Q: The target is a DUF2147 domain-containing protein from Bacteroidota: MYKVLFSFLLMLVSMAGFSQNTKDPIIGKWTDDAQDRTIEFVAQGDHFNAVILKAKDGSLVGKTQISGLQKNGSDAYKNGTIYVIKQGKTASCTAKINGNNQLVITGKMGFFSKSQTWTRTK

The starting binder is a nanobody, numbered sequentially: EVQLVESGGGLVQPGGSLRLSCAASGVTFTILGMGWFRQAPGKGREFVATHGNIGGIWRTNYADSVKGRFTISRDNAGNSVYLQMNSLRAEDTAVYYCLFVLDDPSDFDGVYEYWGQGTQVTVSS

Predicted starting complex, target first:
Amino acid sequence: MYKVLFSFLLMLVSMAGFSQNTKDPIIGKWTDDAQDRTIEFVAQGDHFNAVILKAKDGSLVGKTQISGLQKNGSDAYKNGTIYVIKQGKTASCTAKINGNNQLVITGKMGFFSKSQTWTRTK
Amino acid sequence: EVQLVESGGGLVQPGGSLRLSCAASGVTFTILGMGWFRQAPGKGREFVATHGNIGGIWRTNYADSVKGRFTISRDNAGNSVYLQMNSLRAEDTAVYYCLFVLDDPSDFDGVYEYWGQGTQVTVSS
Repeated sequence: MYKVLFSFLLMLVSMAGFSQNTKDPIIGKWTDDAQDRTIEFVAQGDHFNAVILKAKDGSLVGKTQISGLQKNGSDAYKNGTIYVIKQGKTASCTAKINGNNQLVITGKMGFFSKSQTWTRTK
Repeated sequence: EVQLVESGGGLVQPGGSLRLSCAASGVTFTILGMGWFRQAPGKGREFVATHGNIGGIWRTNYADSVKGRFTISRDNAGNSVYLQMNSLRAEDTAVYYCLFVLDDPSDFDGVYEYWGQGTQVTVSS
């Protein structure tokens, strides 16, 4: 009786752990080598945020680069915010994953946009 | 080092035309967009016309008050933006400012706005 209960409890913990650790493809570290910048996407509720892990300006490390990004299909994301930290400004943000290892982030500020391509890193 | 030189303002009668020019010098970065804004006495600065690169496609927008009368354009080589103003009205009287938005490709956060000093347009009978 107790052995069966422990087995069911362990199975529930495993399923809960699997559910908590099932990752959206955007989660993880992404680098832009030309900018010497690395960001890490993490889940925050049903949204995704990116924190700066590496930058030419070391004072940026630990700051939020992107917040509030939402899933928009299997490989696309919408409604995020990019923080243009040095200028104290924000831009709206979309993103798209191409293949397994390329992330295209597009920021729009007013009447113009800028796209940047990031590569997955470990 | 980026400098904007505005010209073409002046005094004109209602129904007349003016062409504003804005030349940017010292530009070594990519241009993301250009625009014209205006400020009438006692009012805030308002949007007139913009021309910006969104996703590789250049899009033009006009304030409703100027649609069909004003045309924004740029030269192909460069660093000049124009505002052709036709059928001018008294309410078009303002200081007109050009805007350039430049991207520094070496800096993720390096998107910069440059504003002209302004040129006066006066529409008076």

A: All structures and binding changes here are computed predictions, not measurements.

Q: Should the binder edits G52->K, S106->N and F108->I go into affinity maturation?

A: No; they seem to undermine binding severely. In the parent sequence, G52 grazes target F111, the S106 backbone hydrogen-bonds to target K56, and F108 lies against target R37, Q65, I82, Q116 and W118. The variant has no reliable pose, so no single edit can be blamed.

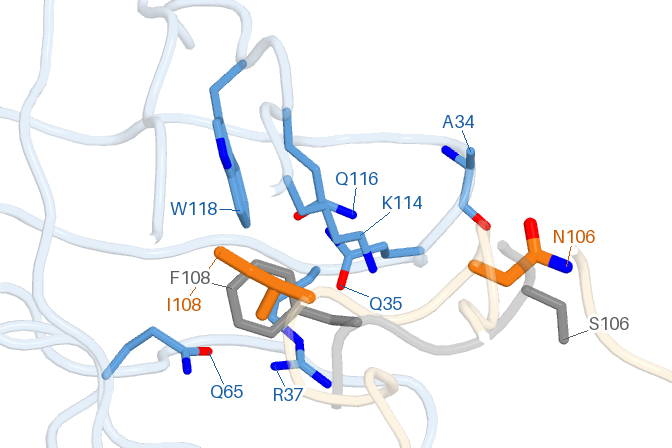
Binder edits F108->I and S106->N near target Q35, R37 and W118, with old side chains gray, new ones orange and target residues blue. Each close-up shows one of several predicted models, with close polar atoms joined by dashes; the text counts only contacts that most of the models share.

Q: Can G33->K with F108->L be regarded as beneficial?

A: No, predicted binding is far worse, again without a trustworthy pose. Binder G33 only brushes target F111 and may lack room for lysine, while leucine may fill the F108 site less well than a flat ring.

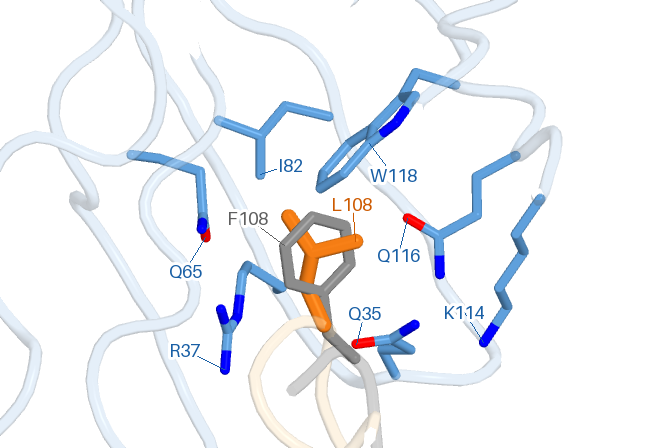
F108->L beside target R37, Q65, I82 and W118.

Q: Give me a call on M34->L with L99->F: keep, cut or indifferent?

A: Indifferent; predicted binding is flat, so the parent sequence stays. Binder position 34 still skims target F111 and position 99 still rests against it, suggesting that these hydrophobic swaps do the same jobs.

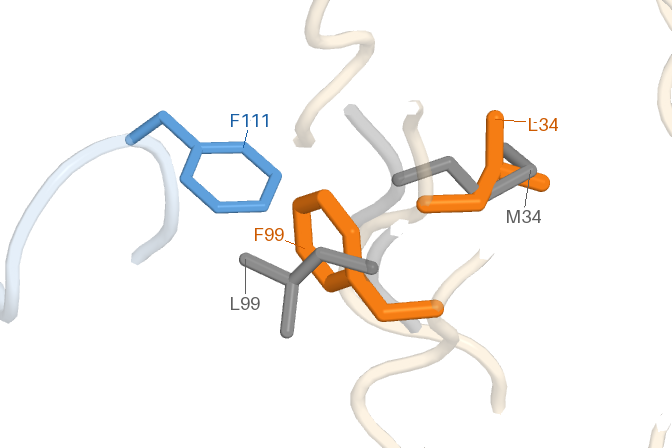
L99->F and M34->L beside target F111.

Q: How does the variant with D103->S and E113->K fare?

A: About equally in the predictions, and it is not carried forward. Binder position 103 trades its salt bridge to target K114 for a hydrogen bond, and position 113 goes from pairing with target K89 to facing it with a like charge. Binder N53 adds a hydrogen bond to target S113. Neither salt bridge appears essential here.

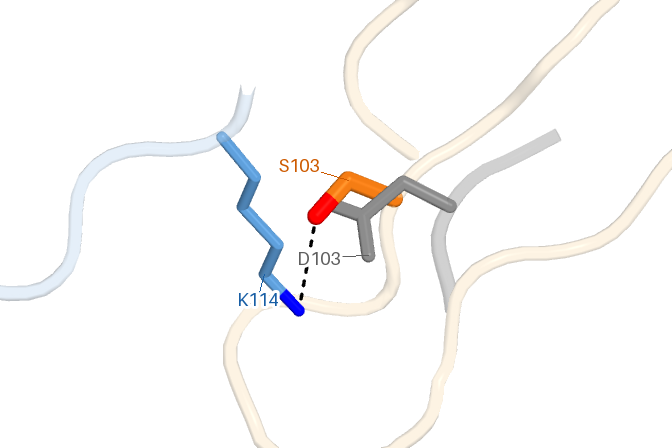
D103->S beside target K114.

Q: What happens to binding with L32->S and G52->K?

A: It is predicted to fall sharply, and no dependable pose emerges. Serine gives up the hydrophobic side chain that binder L32 lays on target F112, and lysine may crowd target F111.

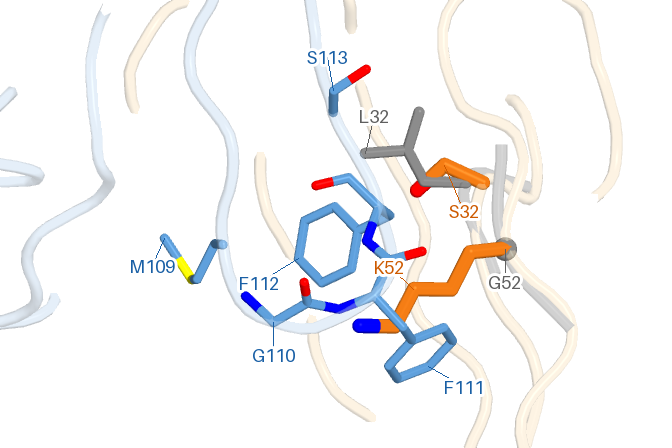
G52->K and L32->S near target F111 and F112, with the variant laid onto the earlier design's pose.

Q: Should N53->E, V101->I and D109->Q go forward?

A: Yes; they seem to boost binding, and this becomes the parent sequence. Binder E53 keeps the backbone pairing with target S113 and adds a hydrogen bond there, while I101 still meets target F112. Binder position 109 gives up its salt bridge to target R37, instead lying against target I82 and bonding to the K114 backbone.

The CDR3 loop seems to resettle: its G110 also bonds to target K114, its D107 switches from target K86 to R37, and its bonds to target K56 and Q35 disappear. The three edits share the credit.

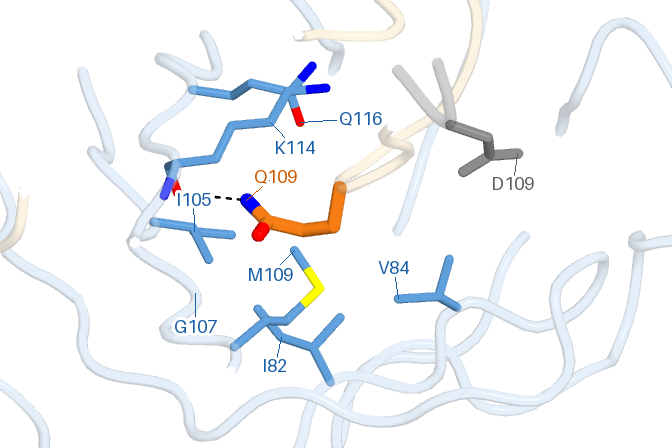
D109->Q near target I82, V84 and K114, with the old binder laid onto the new pose.

Q: Are E53->Q and D107->E beneficial?

A: Yes, predicted binding improves, and both join the parent sequence. Binder Q53 loses the extra hydrogen bond but retains the backbone pairing with target S113. Binder E107 keeps the salt bridge to target R37 and trades a bond to target K114 for packing against V84 and K86, plausibly thanks to glutamate's longer reach.

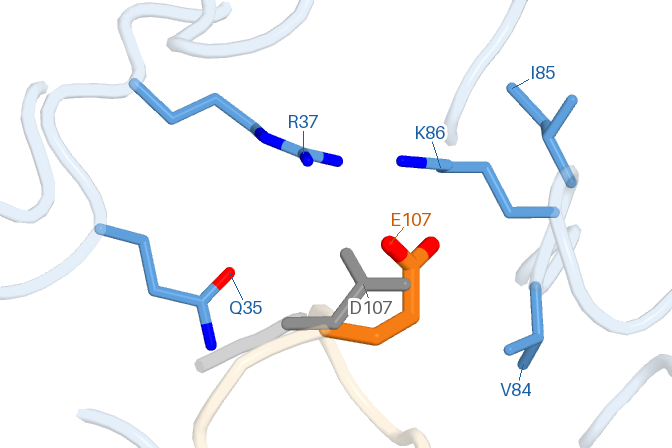
D107->E among target R37, V84 and K86.

Q: Keep or cut L32->S, T50->F and E107->N?

A: Cut; modelled binding worsens greatly. Neutral binder N107 cannot form the salt bridge to target R37, and S32 no longer reaches target K114. Binder F50 touches both target F111 and F112, but I54 leaves them and Q53 loses its pairing with target S113. The larger ring may displace CDR2.

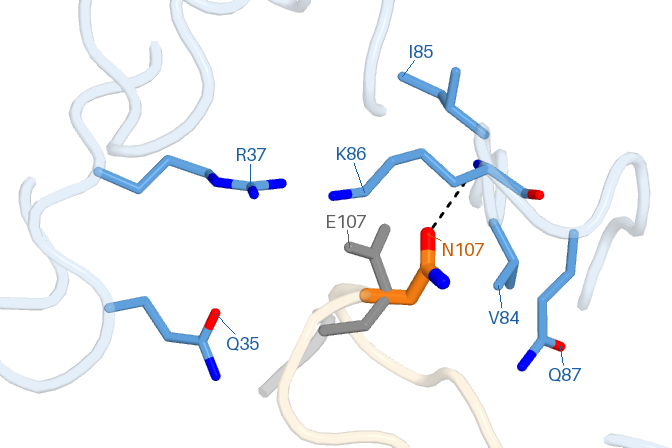
E107->N near target R37, V84 and K86.

Q: How do V111->N and Y112->D compare with the parent sequence?

A: They are predicted to fare better, giving a new parent sequence. Binder N111 loses valine's contact with target M109 but keeps those with Q87 and F112, adding hydrogen bonds to target K89. Binder D112 bonds to target Q87, where tyrosine had no steady partner, and binder F108 now reaches target I105. Small polar side chains seem to suit this polar edge.

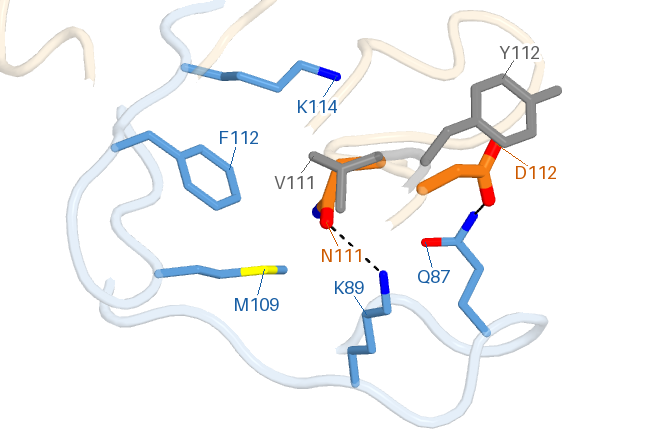
V111->N and Y112->D near target Q87, K89 and F112.

Q: Suppose L32->M, G52->S and G110->R go in. What happens?

A: Predicted binding decreases. Binder M32 loses target F112, and R110 lies against target V84 and Q87 without glycine's backbone bond to K114. Binder S52 bonds to the target F111 backbone, but I54 comes away from target K108, F111 and F112. The new contacts apparently do not repay those losses.

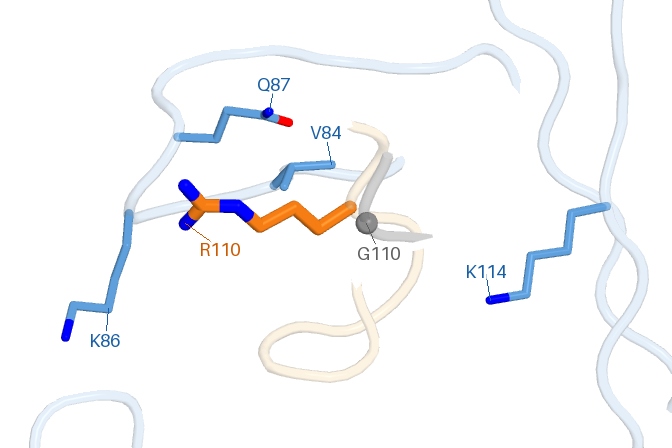
G110->R near target V84, Q87 and K114.

Q: Do D104->R and D112->N belong in affinity maturation?

A: No; they seem to weaken binding greatly. Both binder aspartates lose their hydrogen bonds to target Q87; R104 instead makes a backbone bond to target K114, which N112 hardly reaches. Binder E107 also loses its salt bridge to target R37. Making the loop more positive probably suits this lysine-rich surface poorly.

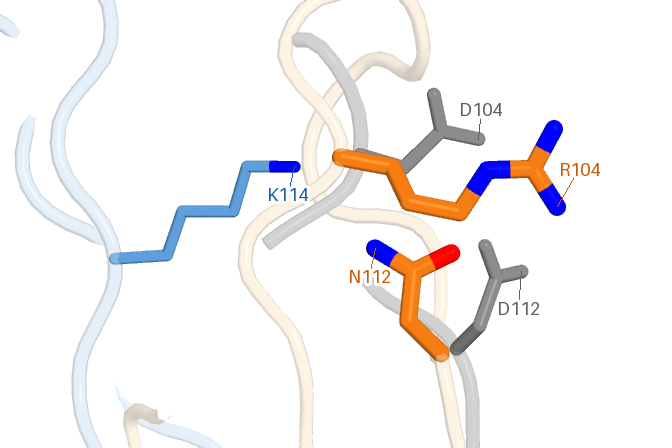
D104->R and D112->N near target K114, with the old binder laid onto the new pose.

Q: Can L32->F with I101->Y be considered helpful?

A: No, the pair is predicted to be detrimental. Both rings reach target M109, but binder position 101 loses target F111, and binder I54 loses target K108, F111 and F112. Extra bulk may shift how the target's two phenylalanines sit against the binder.

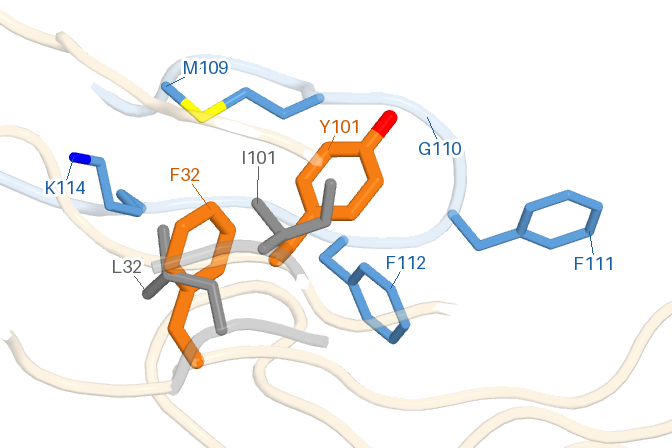
L32->F and I101->Y near target M109, F111 and F112.

Q: What is your call on L32->F with Q53->Y?

A: Cut; predicted binding is much worse. Binder F32 adds contact with target S113, and Y53 preserves the backbone pairing there. Target F111, however, leaves binder I54 and L99 and meets framework residues F37 and F47, apparently a poorer seat.

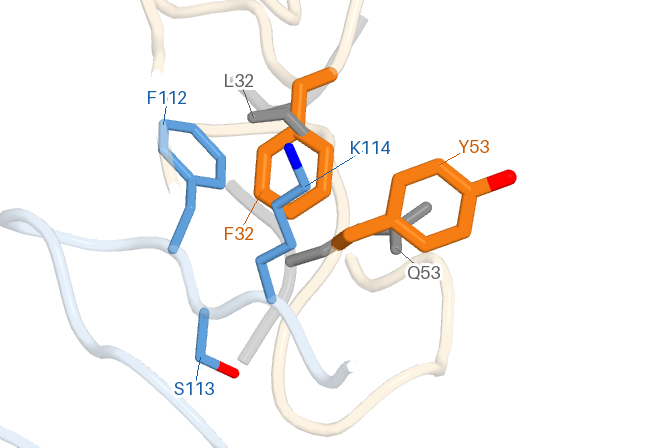
L32->F and Q53->Y near target F112, S113 and K114.

Q: How does G55->F with D112->N fare?

A: Far worse in the predictions. Binder F55 keeps the backbone bond to target S113 and adds packing on T106 and S113. Binder N112 loses target Q87, and the E107 salt bridge to target R37 goes. That also happens in the other D112->N variant, hinting that the aspartate steadies CDR3, though neither isolates it.

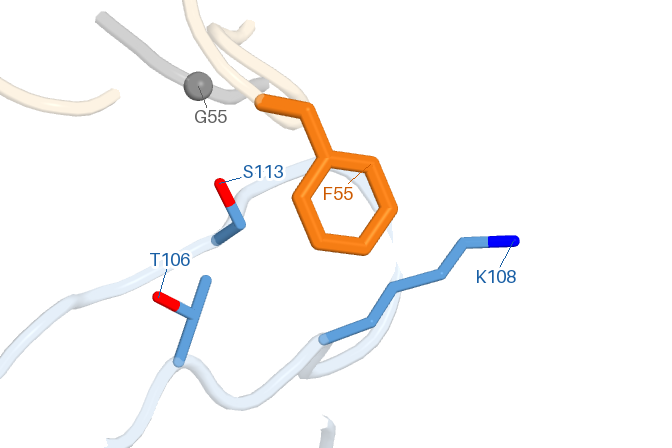
G55->F near target T106, K108 and S113.

Q: What do G52->L and Q109->L do to binding?

A: It is expected to drop steeply, with no credible pose. Leucine cannot make the side-chain hydrogen bond that binder Q109 offers the target K114 backbone, and at binder position 52 it may crowd target F111.

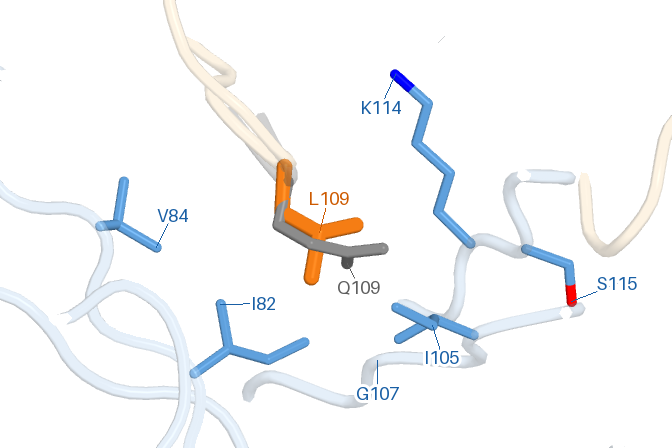
Q109->L near target I82, V84 and K114.

Q: Should T50->D, G52->T and N111->Y advance?

A: No; they seem to undermine binding badly. Binder D50 nearly loses target F111, a poor partner for a charge, although T52 packs there and bonds to its backbone. Binder Y111 gains packing on target K89 and M109 but loses asparagine's side-chain bond to K89. The salt bridge from binder E107 to target R37 also disappears.

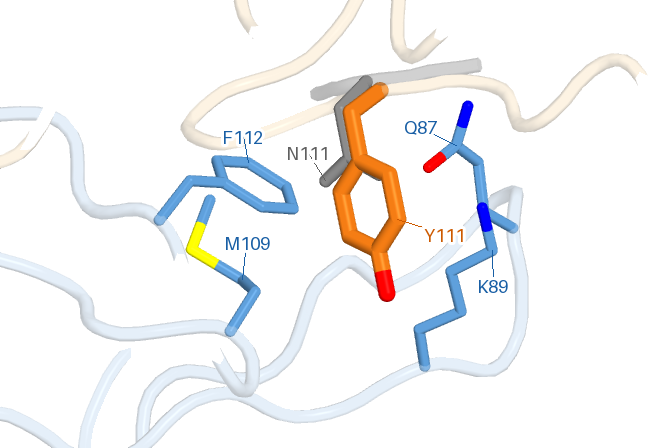
N111->Y near target Q87, K89, M109 and F112.

Q: Are T50->Y, I54->F and F108->I beneficial?

A: No, predicted binding is worse. Binder I108 still touches target Q65, Q116 and W118 and gains R37, but loses I82 and I105, suggesting a less complete fit. Binder Y50 stays on target F111, and F54 trades target K108 for S113. Target F111 again leaves binder L99 for F37 and F47.

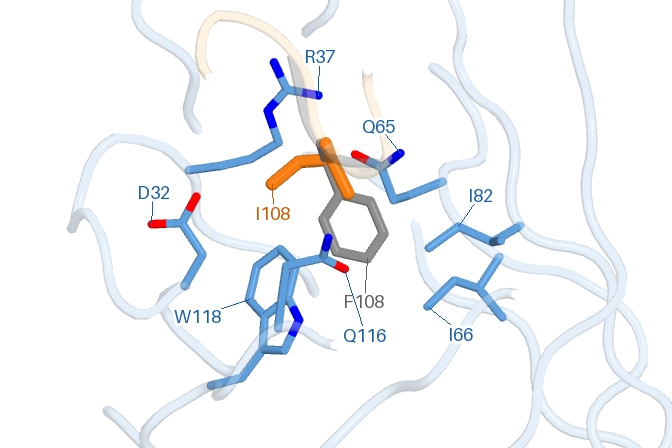
F108->I among target R37, Q65, I82 and W118.

Q: Which design is best overall?

A: The one carrying N53->Q, V101->I, D107->E, D109->Q, V111->N and Y112->D. It is predicted to bind far better than the start, with a confidently modelled interface: EVQLVESGGGLVQPGGSLRLSCAASGVTFTILGMGWFRQAPGKGREFVATHGQIGGIWRTNYADSVKGRFTISRDNAGNSVYLQMNSLRAEDTAVYYCLFILDDPSEFQGNDEYWGQGTQVTVSS

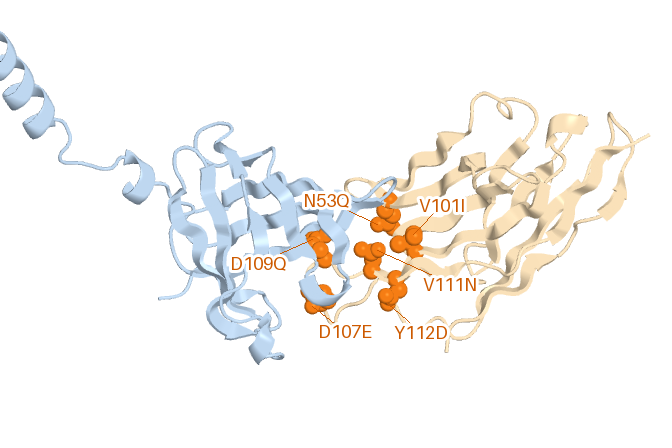
The whole final complex, target pale blue and binder pale orange, with side chains that differ from the start as orange spheres.

Q: What does this target want from a binder?

A: The predictions favor moderately sized side chains around target F111 and F112, supplied by binder L32, T50, I54, L99 and I101, with binder Q53 and G55 making backbone bonds to target S113. They favor phenylalanine at binder position 108, against target Q65, I82, I105, Q116 and W118.

The rest of the CDR3 contact surface does best acidic or polar: binder E107 for target R37, Q109 and the G110 backbone for target K114, D104 and D112 for target Q87, and N111 for target Q87 and K89.

They disfavor replacing binder G52 or F108, adding positive charge at binder positions 104 or 110, and adding rings around the target's phenylalanine pair, although L99->F is tolerated. Every variant combines edits, so each preference is an inference.